# Editing an antibody against an acyl carrier protein

Our target is an acyl carrier protein from an uncultured Draconibacterium species, and our binder is an antibody Fv, with a heavy chain (HC) and a light chain (LC).

Here is the target: MTTTEQTQKIRDFLINHIGSDKFSDKEDLFKQGLVNSLFAMELVNFIETEFGFEISNEDLKLDNFRSVDALNTLVLKNKN

And here is our starting antibody: VH: QVQLVESGPGLVQPSQSLSITCTVSGFSLTSSYIHWVRQSPGKGLEWLGVILSSGGTSYNAAFISRLSITKDNSKSQVFFKMNSLQPNDTAVYYCDRTPPSDPDASYWGQGTLVTVSA VL: DVLMTQSPLSLPVSLGDQASISCRSSQTLSDSDELYFLEWYLQKPGQSPKLLIYKVSNREYGVPDRFSGSGSGTDFTLKISRVEAEDLGVYYCFQTLLFRATFGGGTKLEIK

Backbone model:
Amino acid sequence: MTTTEQTQKIRDFLINHIGSDKFSDKEDLFKQGLVNSLFAMELVNFIETEFGFEISNEDLKLDNFRSVDALNTLVLKNKN
Amino acid sequence: QVQLVESGPGLVQPSQSLSITCTVSGFSLTSSYIHWVRQSPGKGLEWLGVILSSGGTSYNAAFISRLSITKDNSKSQVFFKMNSLQPNDTAVYYCDRTPPSDPDASYWGQGTLVTVSA
Amino acid sequence: DVLMTQSPLSLPVSLGDQASISCRSSQTLSDSDELYFLEWYLQKPGQSPKLLIYKVSNREYGVPDRFSGSGSGTDFTLKISRVEAEDLGVYYCFQTLLFRATFGGGTKLEIK
């Protein structure tokens, strides 16, 4: 899976849940109120299912889920 | 209008399984999270788990070995099943709805009392 | 898991008094000082819990401005500037950080 395909899968998931594409890849989804804190649980499920790895307990930090860019970094860290 | 209604057995014998159905209306299970919370006389509110929009689940670690939450989006129903009940599982069991964005409001069912005989 | 400790367990007041309820977590509820997923609920006798405050200090729709929340790190406070009879019940703090949720043990606000 290419990095472009990875990013688009993440963006599509977020757009579907937020109901808008009016956010940048750098935008903090939680601070902007676009999602609530419980949405992080949804992101864990999405990332693990879509990209086929388990997120470690050390990586279960809100900072890893705050933006498209953060989610991309988390996936690339576990890509092999 | 958003509504959640828990329907459970009332009385359960020790070591048996508990099944509760949460029936929802006024929103879609594909765009909401449903939490399960119980309240016993000695412990206050206790978070048990959540089923996500996608159907993924997260459980309180103390319950993960005996708790299963599933749903049927087309029937607007969420199913709570807990095995191996003991008397200290006697509680009021709630389902509640949280939207995936900052809350406009939190919606709770009225709760259903489950008594596990001694 | 994150442990949430409330104090006091029981808070007797006279109507019109100021009330202050403390909630402390076993670990910080944020990766930064600006964003904490800490909520306050009120459960009146015979009712389901109702959300009062979210993200530490934001009042839910319809919650009177005599309710205020504050705090950071591990220490959070709910204040009621003038207690009214409708404020009586059990208050719970609730955290949703770190992908699991936890309630505090509750604080009963009751008349002296």
């Amino acid at each position: 899976m290419t990095t472009t395909e990875q990013t688009q899968k993440i963006r599509d998931f977020l757009i579907n849940h937020i109901g808008s594409d009016k956010f940048s890849d750098k935008e903090d989804l939680f601070k902007q109120g676009l999602v609530n804190s419980l949405f992080a649980m949804e992101l864990v499920n999405f990332i693990e299912t879509e990209f086929g790895f388990e997120i470690s307990n050390e990586d279960l930090k809100l900072d890893n889920f705050r933006s498209v860019d953060a989610l991309n970094t988390l996936v690339l860290k576990n890509k092999n | 209008q958003v509504q959640l209604v828990e329907s459970g057995p009332g009385l359960v014998q020790p070591s048996q399984s508990l099944s509760i159905t949460c029936t929802v209306s006024g929103f879609s299970l594909t765009s909401s999270y449903i939490h399960w919370v119980r309240q016993s006389p000695g412990k206050g509110l206790e978070w048990l788990g959540v089923i996500l929009s996608s159907g993924g689940t997260s459980y309180n670690a103390a319950f993960i070995s005996r708790l299963s939450i599933t749903k049927d989006n087309s029937k607007s129903q969420v199913f709570f099943k807990m095995n191996s009940l003991q008397p200290n599982d006697t509680a009021v069991y709630y389902c509640d709805r949280t939207p995936p964005s900052d809350p406009d409001a939190s919606y709770w069912g009225q709760g259903t009392l489950v008594t596990v005989s001694a | 898991d994150v442990l949430m400790t409330q104090s006091p367990l029981s808070l007797p007041v006279s109507l019109g008094d100021q009330a202050s309820i403390s909630c402390r977590s076993s670990q910080t509820l944020s990766d930064s000082d600006e964003l904490y997923f800490l909520e306050w609920y009120l459960q009146k006798p015979g009712q389901s819990p109702k959300l009062l405050i979210y993200k530490v200090s934001n009042r839910e729709y319809g919650v009177p401005d005599r309710f205020s929340g504050s705090g950071s790190g591990t220490d959070f406070t709910l204040k009621i500037s003038r207690v009214e009879a409708e404020d009586l019940g059990v208050y719970y703090c609730f955290q949703t950080l770190l992908f699991r949720a936890t309630f505090g043990g509750g604080t009963k606000l009751e008349i002296k």

The site is largely helical, with hydrophobic Leu38, Phe39 and Met41 near acidic Glu42. It also includes a loop from Gly33 to Asn36 and the charged residues Lys31, Asp63 and Arg66.

Antibody residues carry HC or LC and are numbered sequentially along each chain; all others are the target's. Every structure and binding effect here is computed, not measured. We compare each variant with the best design so far, which we call the template.

## LC Leu97Gly

We begin in CDR-L3, where LC Leu97 packs against Leu62. When glycine replaces it, predicted binding improves, and this becomes our template. The glycine only grazes Ser37 and Leu62, while HC Asp104 gains a hydrogen bond to Asn36. Removing bulk may let the antibody settle differently.

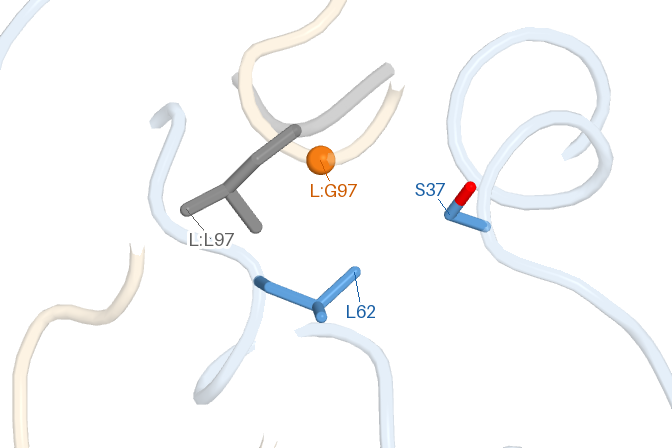
LC Leu97Gly beside Ser37 and Leu62, with the old side chain gray, the new one orange and target residues blue. In every panel, a dashed line is a polar contact in that particular model; only those that persist from model to model count as bonds in the text.

## LC Asp33Tyr

LC Asp33, in CDR-L1, has no lasting target contact. With tyrosine there, the variant is predicted to underperform the template. The ring lies against Asp63 and Arg66, but neighboring LC Glu34 loses its salt bridge to Lys31, perhaps a poor trade on this charged surface.

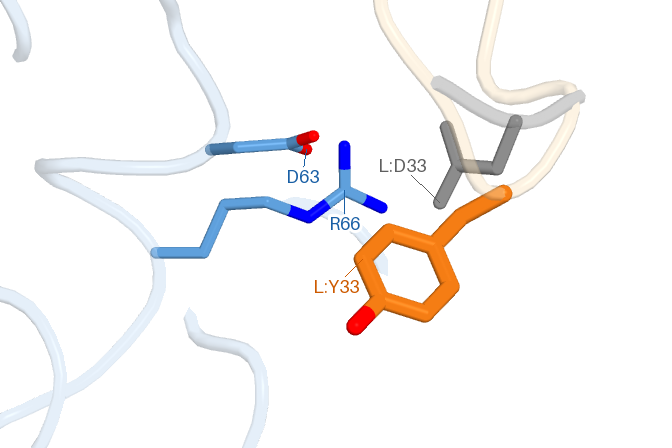
LC Asp33Tyr with Asp63 and Arg66.

## HC Tyr33His and HC Ser53Asn

HC Tyr33, in CDR-H1, rests on Leu38 and Phe39, while HC Ser53, in CDR-H2, brushes His17 and Glu42. With both edits, the modelled complex seems far more loosely bound. No reliable placement emerges. Histidine may cover the hydrophobic pair poorly, but we cannot separate the edits.

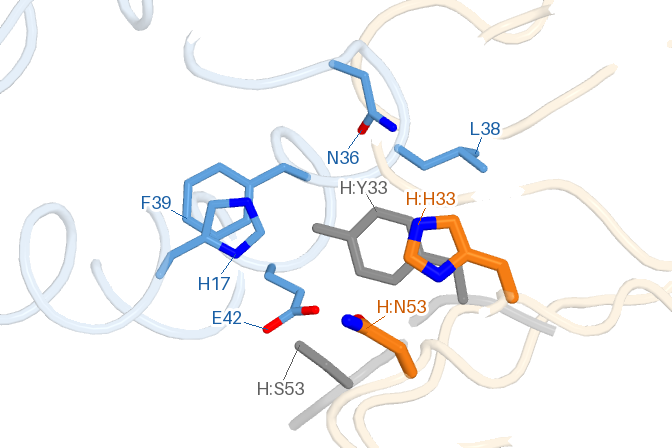
HC Tyr33His and HC Ser53Asn with His17, Asn36, Leu38, Phe39 and Glu42.

## HC Ser54Asp and HC Thr98Ser

HC Ser54 hydrogen-bonds to Glu42, and HC Thr98, in CDR-H3, just reaches Leu38. Once these edits are made, we expect a tighter grip, so both enter the template.

HC Asp54 keeps the backbone hydrogen bond and packs against Glu42, while HC Ser98 still skims Leu38. Putting two acids together hardly explains a gain. Better packing nearby might: HC Tyr33 now hydrogen-bonds to Glu42, and HC Pro100 meets Phe39.

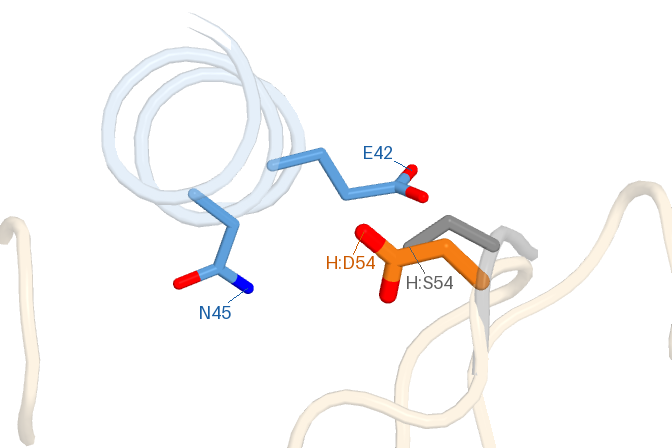
HC Ser54Asp with Glu42 and Asn45.

## HC Tyr33Ile and LC Leu35Trp

HC Tyr33 now engages Leu38, Phe39 and Glu42, while LC Leu35 lies against Phe30 and Arg66. This pair of edits makes predicted binding much weaker, with no trustworthy binding arrangement. Isoleucine lacks both ring and hydroxyl, and tryptophan may crowd its neighbors; either could be responsible.

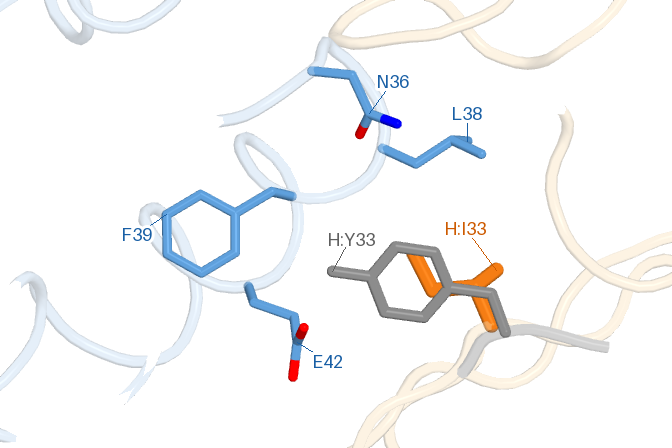
HC Tyr33Ile, laid onto the earlier design's pose, with Asn36, Leu38, Phe39 and Glu42.

## HC Ser98Gly and HC Asp102Tyr

HC Ser98 lightly touches Leu38, and HC Asp102 sits against Gly33, bonded backbone to backbone. When both edits go in, computed binding declines. The glycine makes no steady contact, and the tyrosine moves to Asn36. Despite new hydrogen bonds elsewhere, packing on Leu38 and Phe39 thins, suggesting that CDR-H3 seats less well.

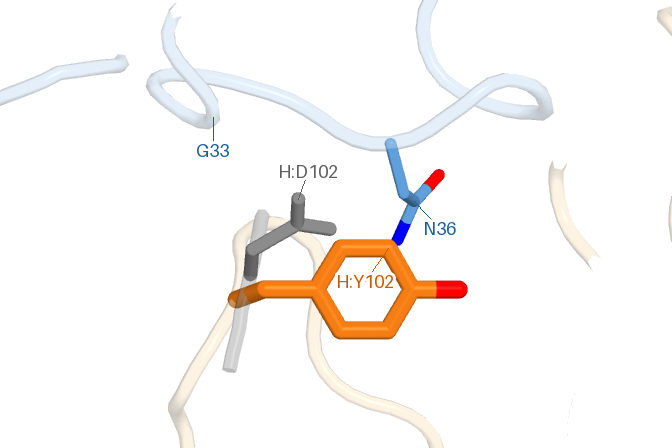
HC Asp102Tyr with Gly33 and Asn36.

## HC Ser98Leu and LC Asp33Gln

HC Ser98 still grazes Leu38. In the current template, LC Asp33 forms salt bridges with Lys31 and Arg66, although it is near Asp28. This variant is predicted to fall far below the template.

The leucine packs on Leu38 and the glutamine on Arg66, but neutral glutamine cannot keep those salt bridges. LC Asp31 picks up Arg66, while HC Asp102 leaves Gly33. Lost charge pairing and a displaced loop may both contribute.

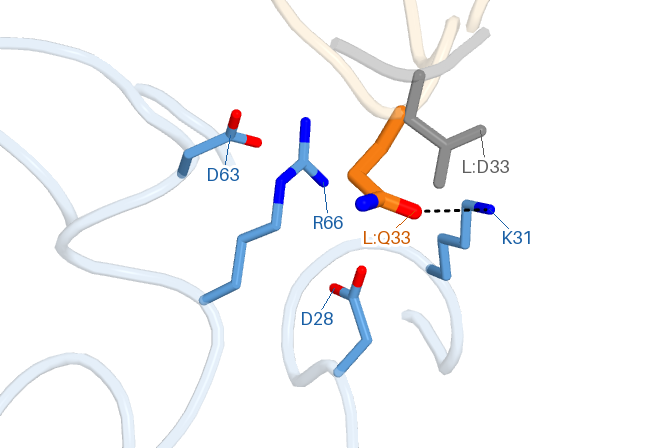
LC Asp33Gln with Asp28, Lys31, Asp63 and Arg66.

## HC Leu52Pro and LC Leu98Phe

HC Leu52 covers Met41 and Glu42, whereas LC Leu98 has no persistent contact. With these edits, the computed complex looks much looser, and its geometry is uncertain. Proline may distort CDR-H2, though we cannot rule out the phenylalanine.

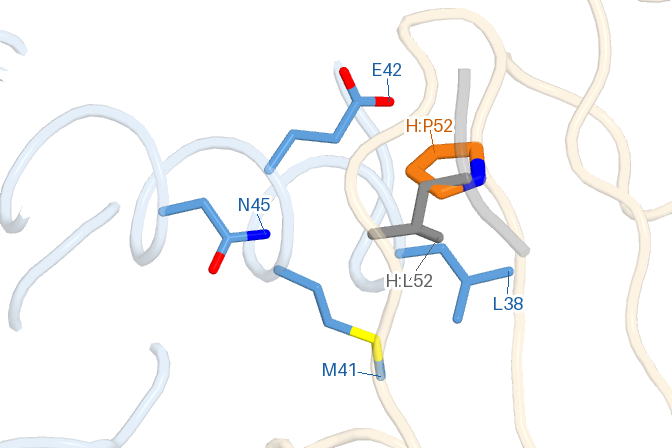
HC Leu52Pro with Leu38, Met41, Glu42 and Asn45.

## HC Asp102Asn and LC Ser32Thr

HC Asp102 holds Gly33, and LC Ser32 hydrogen-bonds to Asp63. Once both are replaced, the antibody is expected to grip far more loosely. The asparagine merely skims Gly33, Val35 and Asn36, and the threonine skims Asp63 and Arg66. Both hydrogen bonds are gone, so even conservative edits may upset a close polar fit.

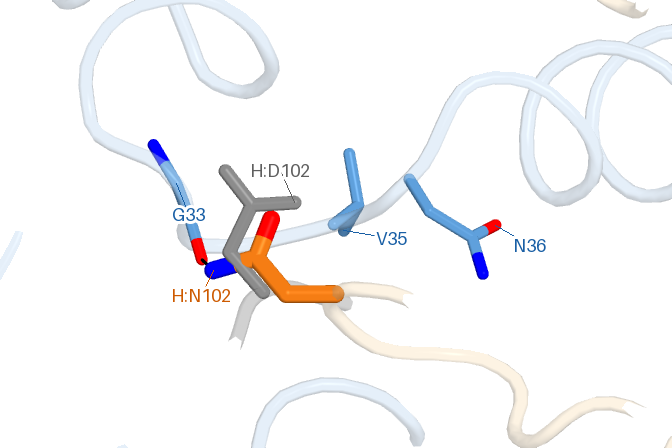
HC Asp102Asn with Gly33, Val35 and Asn36.

## HC Asp54Leu and HC Pro100Phe

HC Asp54 contacts Glu42, while HC Pro100 packs on Phe39 and bonds to the Asn36 backbone. These edits make modelled binding much weaker. Both backbone bonds survive, the leucine reaches Phe13 and His17, and the phenylalanine meets His17 instead of Phe39. HC Tyr33 stops packing on Glu42 and LC Phe99 leaves Val44, so the added bulk may disturb the central fit.

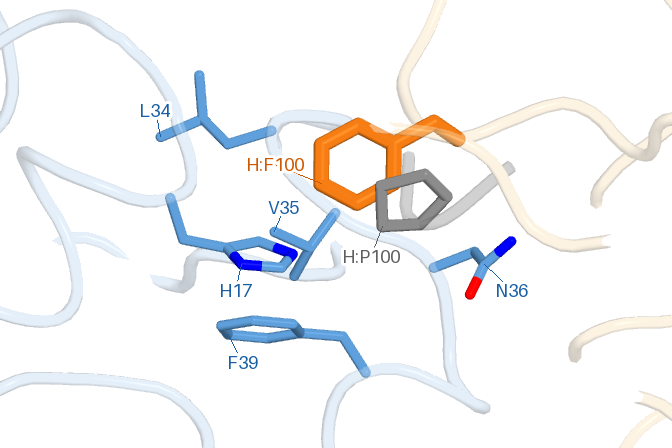
HC Pro100Phe with His17, Leu34, Val35, Asn36 and Phe39.

## HC Tyr33Leu and LC Gly97Asn

HC Tyr33 spans Leu38, Phe39 and Glu42, and LC Gly97 hardly touches Ser37. When we introduce this pair, predicted binding drops sharply. The leucine retains only packing on Glu42, which HC Asp54 releases, and the asparagine meets Leu62. Losing the ring and refilling the space beside Leu62 could each be costly.

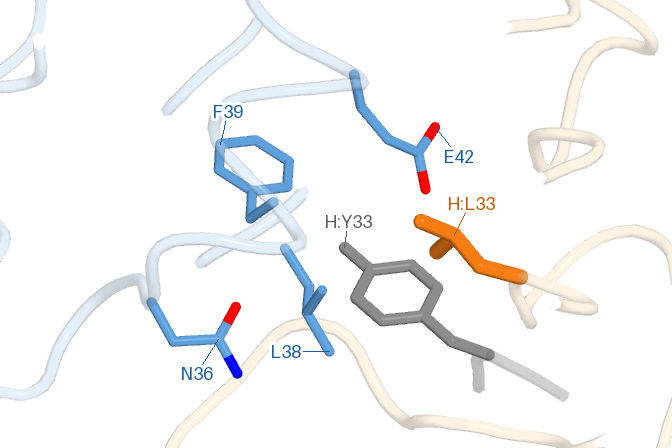
HC Tyr33Leu with Asn36, Leu38, Phe39 and Glu42.

## HC Leu52Phe and LC Phe37Tyr

HC Leu52 lies on Met41 and Glu42, and LC Phe37 touches Phe30, Asn36, Ser37 and Leu62. This variant is predicted to outperform the template, so we carry both edits forward.

The phenylalanine keeps the leucine's partners, while the tyrosine keeps only Asn36 and Ser37. Some other contacts go, but HC Ser53 gains a backbone hydrogen bond to Glu42, and LC Ser32 bonds to Arg66. A broad ring may suit methionine well, though neither edit is tested alone.

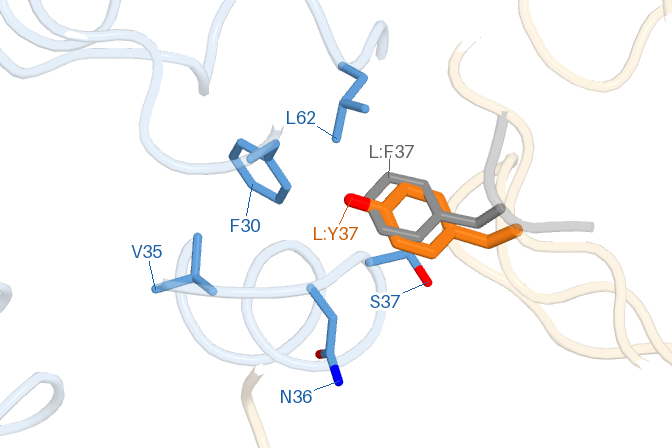
LC Phe37Tyr with Phe30, Val35, Asn36, Ser37 and Leu62.

## HC Pro100Val and HC Ser101Met

HC Pro100 bonds to the Asn36 backbone, and HC Ser101 brushes the loop from Gly33 to Asn36. With both edits, the predicted complex seems more loosely bound. Valine packs on Phe39 and methionine's backbone bonds to Asn36, but the backbone pairings at HC positions 100 and 102 disappear. Proline's rigidity may help align them.

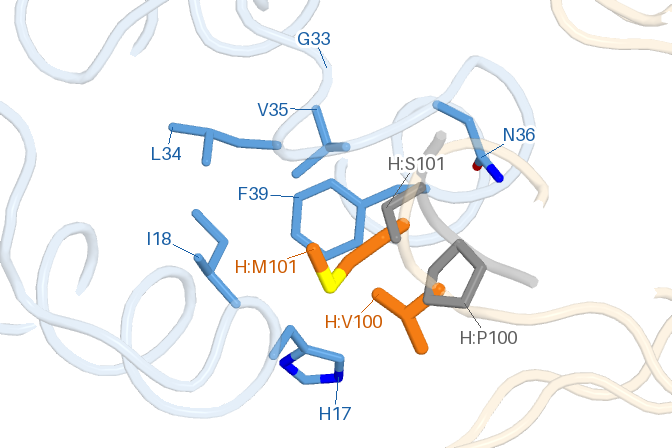
HC Pro100Val and HC Ser101Met with His17, Ile18, Gly33, Leu34, Val35, Asn36 and Phe39.

## HC Pro100Ala and LC Tyr37Leu

HC Pro100 pairs with Asn36, and LC Tyr37 covers Asn36 and Ser37. Once these edits are made, we expect a much looser grip. Alanine still hydrogen-bonds to Asn36, but leucine reaches only Ser37, and bonds to Gly33, Glu42 and Arg66 are lost. A more flexible loop and a missing ring could both play a part.

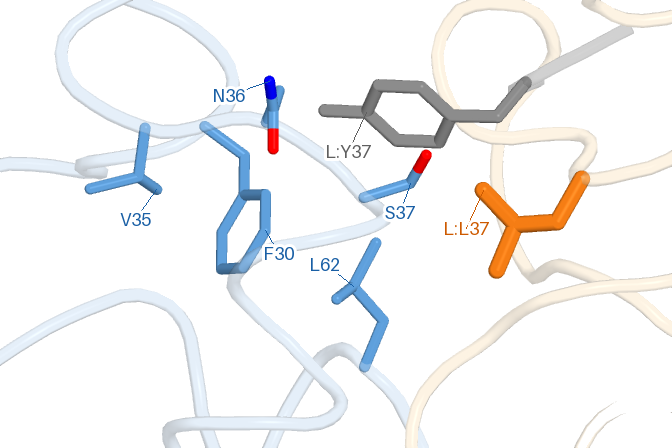
LC Tyr37Leu with Phe30, Val35, Asn36, Ser37 and Leu62.

## LC Leu35Glu

LC Leu35 packs against Phe30. Glutamate here makes predicted binding weaker. It forms a salt bridge with Arg66 but leaves Phe30, suggesting that an exposed ion pair does not repay the lost hydrophobic contact.

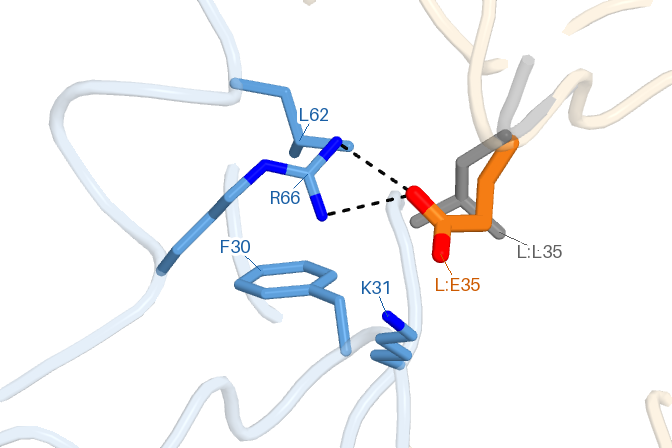
LC Leu35Glu with Phe30, Lys31, Leu62 and Arg66.

## What this target wants

Our best design carries HC Leu52Phe, HC Ser54Asp, HC Thr98Ser, LC Phe37Tyr and LC Leu97Gly. It is predicted to bind far better than the start, with a confidently modelled interface.

Its sequence is: VH: QVQLVESGPGLVQPSQSLSITCTVSGFSLTSSYIHWVRQSPGKGLEWLGVIFSDGGTSYNAAFISRLSITKDNSKSQVFFKMNSLQPNDTAVYYCDRSPPSDPDASYWGQGTLVTVSA VL: DVLMTQSPLSLPVSLGDQASISCRSSQTLSDSDELYYLEWYLQKPGQSPKLLIYKVSNREYGVPDRFSGSGSGTDFTLKISRVEAEDLGVYYCFQTGLFRATFGGGTKLEIK

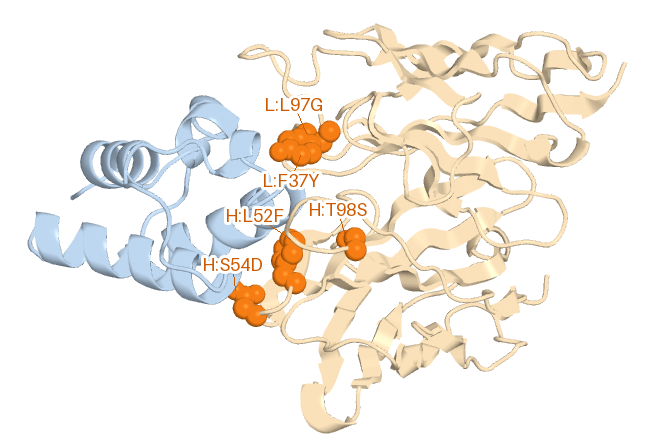
The whole final complex, with the target pale blue, the antibody pale orange and side chains that differ from the start as orange spheres.

The predictions favor aromatic cover for the central helix: HC Tyr33 over Leu38 and Phe39, with a hydrogen bond to Glu42, and HC Phe52 over Met41. LC Phe99, never edited, fills the patch around Val44 and Phe65, while HC Ser53 and HC Asp54 offer backbone bonds to Glu42.

Along the target's loop, they favor HC Pro100 and HC Asp102, whose backbones pair with Asn36 and Gly33, and a ring at LC Tyr37 over Asn36 and Ser37. They also favor glycine at LC 97, serine at HC 98, leucine at LC 35 against Phe30, and aspartate at LC 33 near Lys31 and Arg66.

Most of these preferences come from paired edits, so hold them loosely. With that caution, the predictions argue against replacing HC Tyr33, adding bulk to CDR-H3, or giving up established packing and backbone bonds for a new contact at the rim.